Scientist: How does a small protein grip a site made mostly of β-strands, where greasy side chains sit among acidic ones? Our target is a phosphoesterase from Bacillota, and the binder is an 89-residue minibinder.

The target sequence is MGATYGVVLVSDSHGDEKALQKLLSRIAEMERRPDAIFHMGDFVTDGRYLEEESGIPVVSVRGNCDLWAAEEPEDRLLNINGCRVFLTHGHRYRVKAGYLQLTLAAQEREARVCCFGHTHRADCFVDGGCLFLNPGSLLSPRQGNPGYLLLMVDREGNPSADFYEI

The starting binder is MSEKRRKYFRLRNREDGSSYLVILYEEDGVEYLKVKPASSVPIKRKAAREAAEEVASVLGFEEVELVSSDDDDNGEHLYRVRRKGEASR

Structure prediction before any mutation:
Amino acid sequence: MGATYGVVLVSDSHGDEKALQKLLSRIAEMERRPDAIFHMGDFVTDGRYLEEESGIPVVSVRGNCDLWAAEEPEDRLLNINGCRVFLTHGHRYRVKAGYLQLTLAAQEREARVCCFGHTHRADCFVDGGCLFLNPGSLLSPRQGNPGYLLLMVDREGNPSADFYEI
Amino acid sequence: MSEKRRKYFRLRNREDGSSYLVILYEEDGVEYLKVKPASSVPIKRKAAREAAEEVASVLGFEEVELVSSDDDDNGEHLYRVRRKGEASR
């Protein structure tokens, strides 16, 4: 039985150092230091930058623009306090055309949370017993302002997520 | 300097293809789920309850209590939700 786990979810930062620095500033202001940063791709190297600058572990998946980041997988399935969390950029599941393929992939993995990106559209929805989370683009979201999601998974494996602007 | 925003959840209605907006928010220390249509199709009380219960289950809420329900027009359905270990009546 673990402690409550806190994760900053970001995606589609596309190498913009100014946006990354704003995020780092917001993280430094947090009352509770996050246990990890999940970066859903485009670009994986932005996640490495965040890890170097913050000291917070970063977990990444490759986006469609990360063709040469061979050491990072395209998909991940994690277990956080018993909560199965599926990470993907989403391009392989055609998330710009709809969510059917993504929801089926999450169901196959018995995921309770699915974190994705690619659409540049922040979104938070439930389908088939799974919570789907997209932080949008840290640089150029299609709607609203750039931001991140804070995912909390409590000691019993129950997730919650909140959106914050940078 | 970041401001916390209300959590928003959207469910796809698998029976007719319409969608609902489920909004989790807190007011005076009490958490609520508000269910409202995200299309021109009104959401019926039974479907609203099911949507609220699905979201509550995924998020780990233990109780879902009806506060108000309006089936007409752009009517909203409001539920109070509680986590394990919170006071109940």

Colleague: It has to cover nonpolar surface while satisfying nearby charges and backbone groups. Every structure and outcome here is computed, and none rests on a binding measurement. In the starting model, the binder's first strand runs along target residues D123 to D127, while its helix lies over the target's V126, G129 and L131.

Scientist: Each trial builds on the running best, initially the starting design. What does R5→Y/V55→A do?

Colleague: Predicted binding is weaker. The binder's loop residue R5 grazes the target's D162 and F163, and V55, on the helix, rests against the target's V126. The variant cannot be placed reliably, so its contacts are unknown. Alanine may leave V126 less covered, but the loss of arginine could matter too.

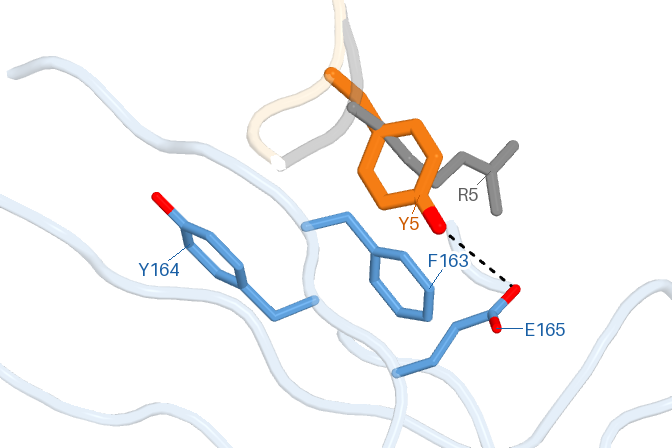
R5→Y near target residues F163, Y164 and E165, with the old side chain gray, the new one orange and the target's residues blue. Here and below, any dashes link polar atoms that lie close in one sampled model; the discussion ignores those that don't recur across predictions.

Scientist: And E3→W/L59→Q?

Colleague: That pair makes predicted binding far weaker, with no dependable pose. The binder's E3 is in a loop with no lasting hold on the target. L59, on the helix, brushes the target's R112, L131, N158 and P159. A polar glutamine may suit that partly nonpolar spot poorly, though I cannot separate its effect from the tryptophan's.

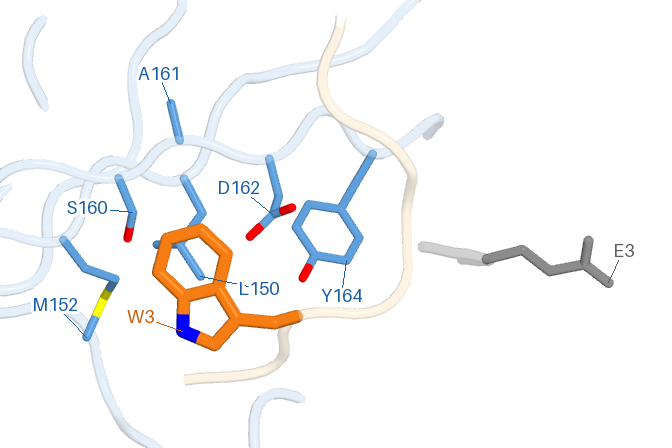
E3→W, overlaid on the earlier design's pose, near target residues M152, D162 and Y164.

Scientist: What about R5→L/R12→K/E54→A?

Colleague: The prediction is weaker binding. The binder's R5 and R12 touch the target only lightly, R12 at D127. Its helix residue E54 does more, lying against the target's V126 and hydrogen-bonding to the backbone of G128 and G129. Alanine has no side-chain group for such bonds, a plausible cost, but the variant's placement is too uncertain to check.

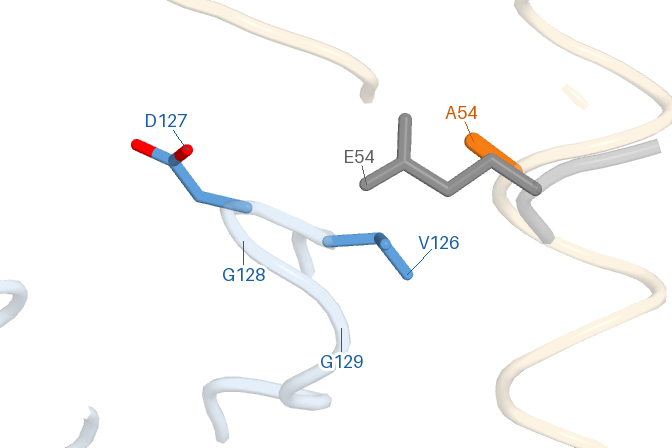
E54→A beside target residues V126, D127, G128 and G129.

Scientist: How does R10→L/L11→V/K84→Y fare?

Colleague: It is predicted to bind more weakly, and no trustworthy pose emerges. In the running best, the binder's strand residue R10 forms a salt bridge with the target's D123 and pairs backbone to backbone with V126. The binder's L11 leans on V126, and its loop residue K84 bridges to the target's E156. Removing those positive charges and shortening L11 could each contribute.

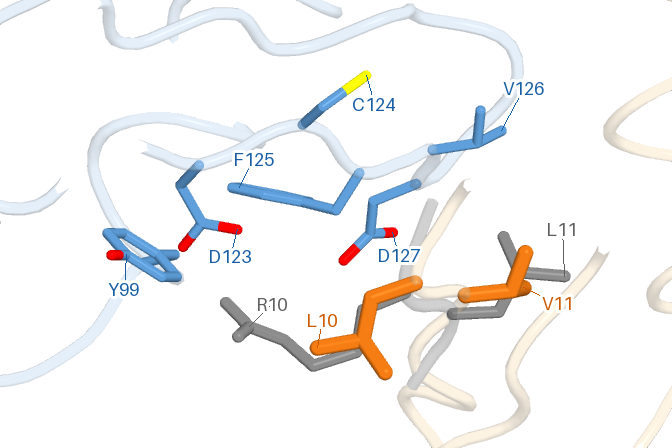
R10→L/L11→V alongside target residues D123 through D127.

Scientist: What happens with R12→Y/G60→L?

Colleague: Modelled binding weakens, and the binder's position becomes unclear. Its R12 only skims the target's D127, and its G60, in the loop after the helix, skims R112 and N158. Such light contacts do not explain the result. Glycine allows backbone angles that leucine disfavors, so a strained turn is one possibility.

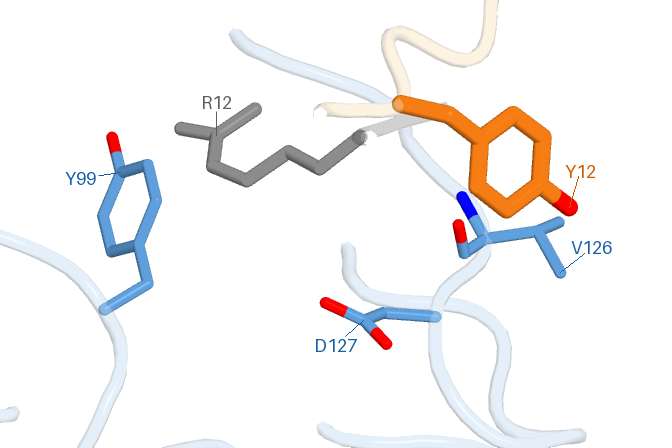
R12→Y, overlaid on the earlier design's pose, near target residues Y99, V126 and D127.

Scientist: And F9→Y/D70→N?

Colleague: Predicted binding is stronger, so this becomes the running best. On the binder's first strand, Y9 sits against the target's C124 and L131 just as F9 does. Tyrosine keeps the aromatic ring for that nonpolar patch and adds a hydroxyl. Position 70, on another strand, stays clear of the target while losing a negative charge. These contacts do not show which mutation helps.

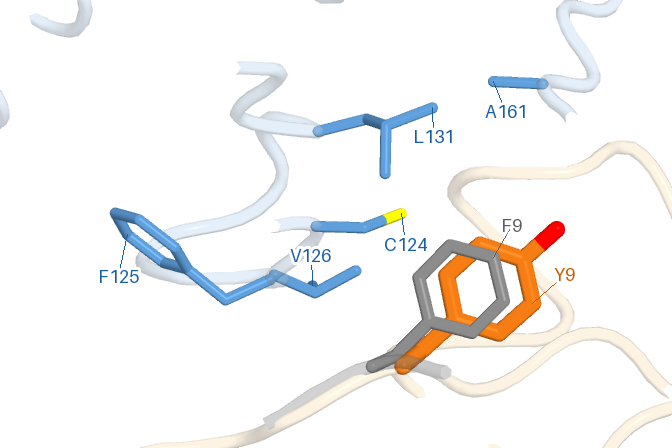
F9→Y with target residues C124, L131 and A161.

Scientist: What comes of R10→L/E54→L/R83→I?

Colleague: Much weaker predicted binding, without a credible pose. Leucines cannot reproduce the salt bridge from the binder's R10 to the target's D123, or a side-chain hydrogen bond from the binder's E54 to the target's G128 backbone. R83, in a binder loop, merely grazes the target's N158. I suspect the lost polar interactions, although none is tested alone.

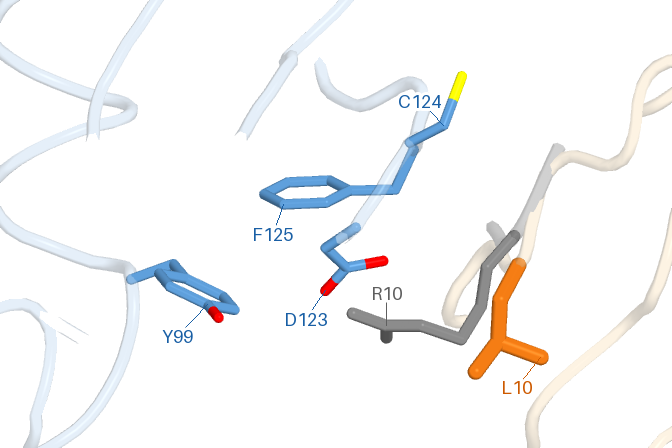
R10→L, overlaid on the earlier design's pose, near target residues Y99, D123 and F125.

Scientist: How about K7→L/V58→Y/G60→D?

Colleague: Here predicted binding is far weaker, and the arrangement of the complex is unresolved. The binder's K7 has a salt bridge to the target's D162, which leucine cannot form. Its helix residue V58 nestles against the target's V126, G129 and L131, with a backbone hydrogen bond to R112. Tyrosine may be too bulky there, and replacing G60 could again disturb the turn.

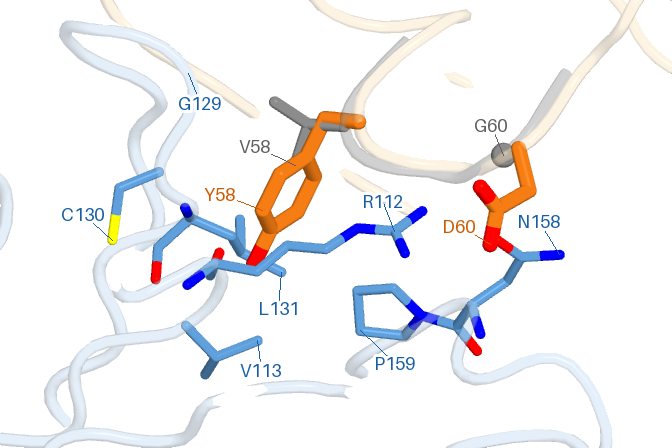
V58→Y/G60→D, overlaid on the earlier design's pose, near target residues R112, G129, L131 and N158.

Scientist: And Y8→E/R10→A/L59→V?

Colleague: The models give weaker binding and no reliable placement. The binder's Y8 lightly touches the target's C124, and L59 is also a marginal contact. Alanine at 10 cannot bridge to the target's D123, while glutamate at 8 adds negative charge near an acidic surface. Either could hurt, as could the shorter side chain at 59.

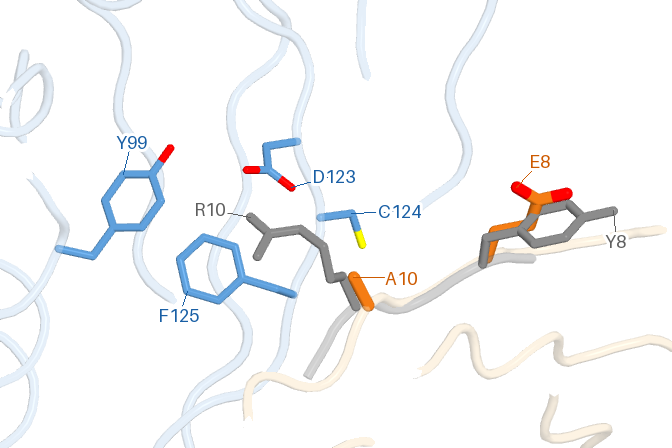
R10→A/Y8→E near target residues D123, C124 and F125.

Scientist: What does K7→S do alone?

Colleague: It strengthens predicted binding and joins the running best. At this position on the binder's first strand, lysine lies against the target's D162 and forms a salt bridge, whereas serine makes a hydrogen bond to it. So the charge is dispensable. Perhaps a short hydroxyl side chain meets the carboxylate with less flexibility to give up. The leucine tried earlier offers neither polar interaction.

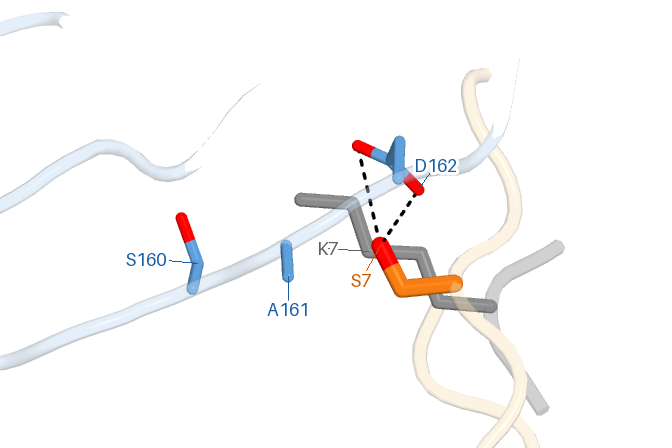
K7→S beside target residues S160, A161 and D162.

Scientist: And L59→M?

Colleague: Binding is predicted to be far weaker. The binder's leucine only brushes the target's R112, L131, N158 and P159, while methionine presses against S160. Elsewhere, the binder's R10 loses its contact with the target's F125. I infer that leucine's particular shape helps seat the helix and strand together, which would also fit the setbacks involving glutamine and valine.

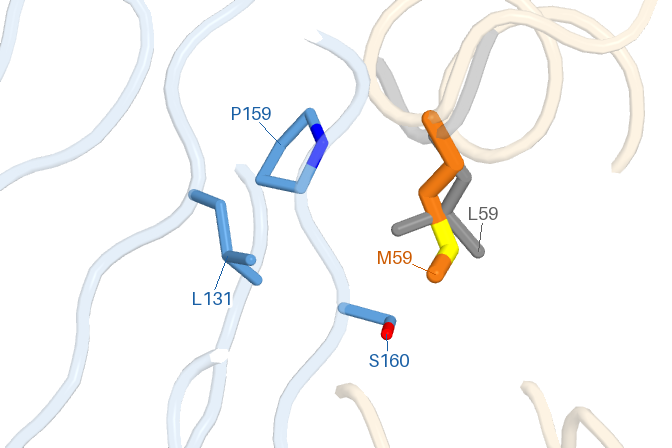
L59→M with target residues L131, P159 and S160.

Scientist: What about R49→L/E50→L?

Colleague: Stronger binding is predicted, and both mutations carry forward. These binder helix positions make no persistent contact with the target before or after, so the interface offers no explanation. Leucine favors helices and might steady the binder's fold, but that is conjecture.

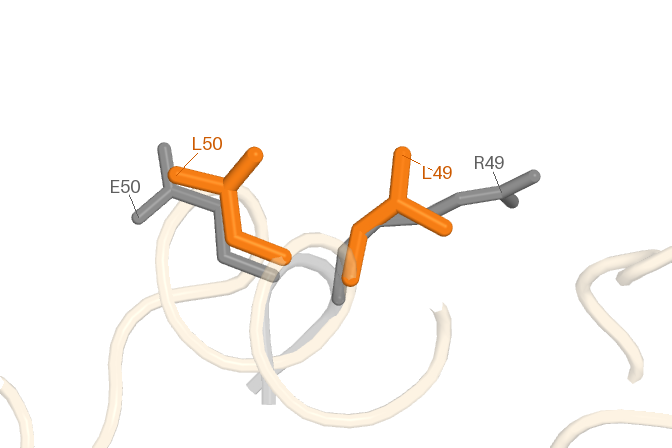
R49→L/E50→L, with no target residue close enough to be drawn.

Scientist: How does Y8→R/L11→T/D72→S turn out?

Colleague: Predicted binding grows stronger, making this the running best. On the binder's first strand, T11 trades leucine's nonpolar contact with the target's V126 for a hydrogen bond to that residue's backbone. Valine, tried earlier, has a similar shape but no hydroxyl. The binder's R8 still grazes the target's C124 and now also D162, while loop position 72 stays off the interface.

Both R8 and S72 make the binder less negative, which may suit this acidic site, yet no single mutation can take the credit. The gain comes even though the binder's E54 now sits close to the target's similarly charged D127.

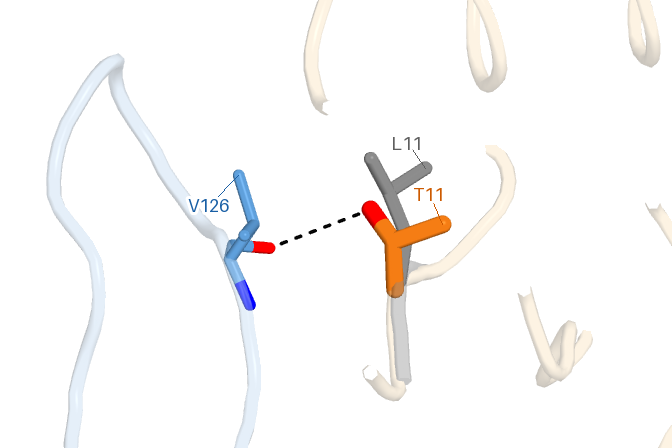
L11→T next to target residue V126.

Scientist: And E76→S?

Colleague: Predicted binding is essentially unchanged, so the running best keeps E76. Neither side chain engages the target from this binder strand. Removing a negative charge evidently does not help everywhere.

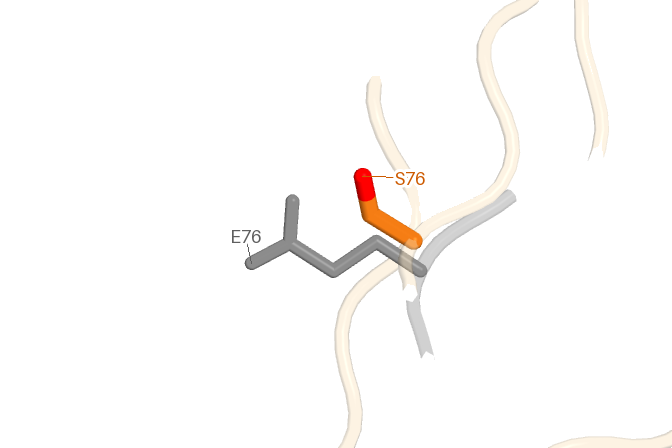
E76→S, with no target residue near enough to appear.

Scientist: What does E54→R/V58→A give?

Colleague: It weakens predicted binding. Arginine at binder position 54 removes the like-charge pairing with the target's D127, but it loses the hydrogen bond to G128 and hardly reaches V126. The binder's A58 keeps the backbone bond to R112 and the contact with V126, while giving up G129, C130 and L131. Those losses probably outweigh any electrostatic relief, though I cannot divide the cost between the mutations.

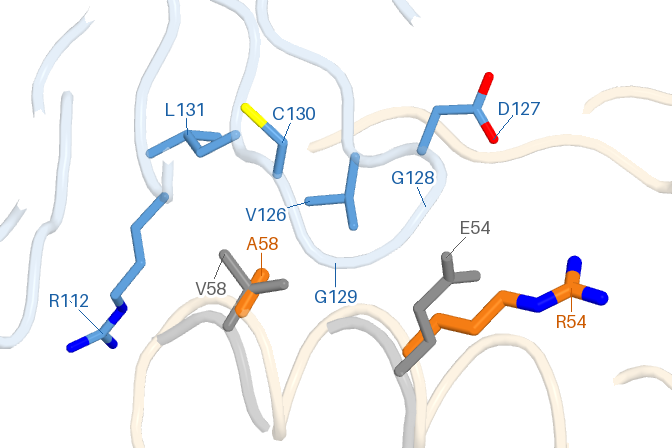
V58→A/E54→R among target residues R112, V126, D127, G128 and L131.

Scientist: Which design is best overall?

Colleague: The one carrying K7→S/Y8→R/F9→Y/L11→T/R49→L/E50→L/D70→N/D72→S. Its predicted binding is far stronger than the starting design's, and its interface is modelled with confidence.

Its sequence is MSEKRRSRYRTRNREDGSSYLVILYEEDGVEYLKVKPASSVPIKRKAALLAAEEVASVLGFEEVELVSSNDSDNGEHLYRVRRKGEASR

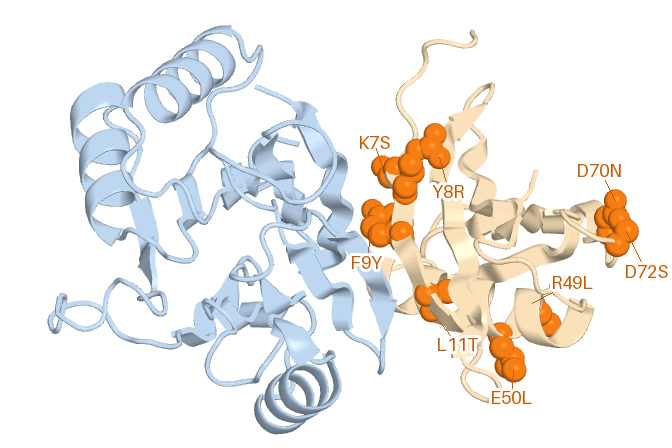
The whole final complex, with the target pale blue, the binder pale orange and side chains that differ from the start as orange spheres.

Scientist: So what does this target want from a binder?

Colleague: The predictions favor a strand that pairs with the backbone of the target's C124 and V126, with polar side chains facing the surrounding aspartates. In the final model, the binder's R10 bridges to D123, R14 to D127 and R5 to D162, which also takes a hydrogen bond from the short S7. The binder's aromatic Y9 covers C124 and L131 and hydrogen-bonds to the A161 backbone, while its small, polar T11 bonds to the V126 backbone.

On the binder's helix, they favor compact valines at 55 and 58 over the target's V126, glutamate at 54 to reach the G128 backbone, and leucine at 59 despite its light contact. The clearest thing to avoid is methionine at 59. On evidence from combined mutations only, the predictions also discourage removing the charge at 10, replacing E54 or G60, shrinking either valine, or putting a bulky ring at 58.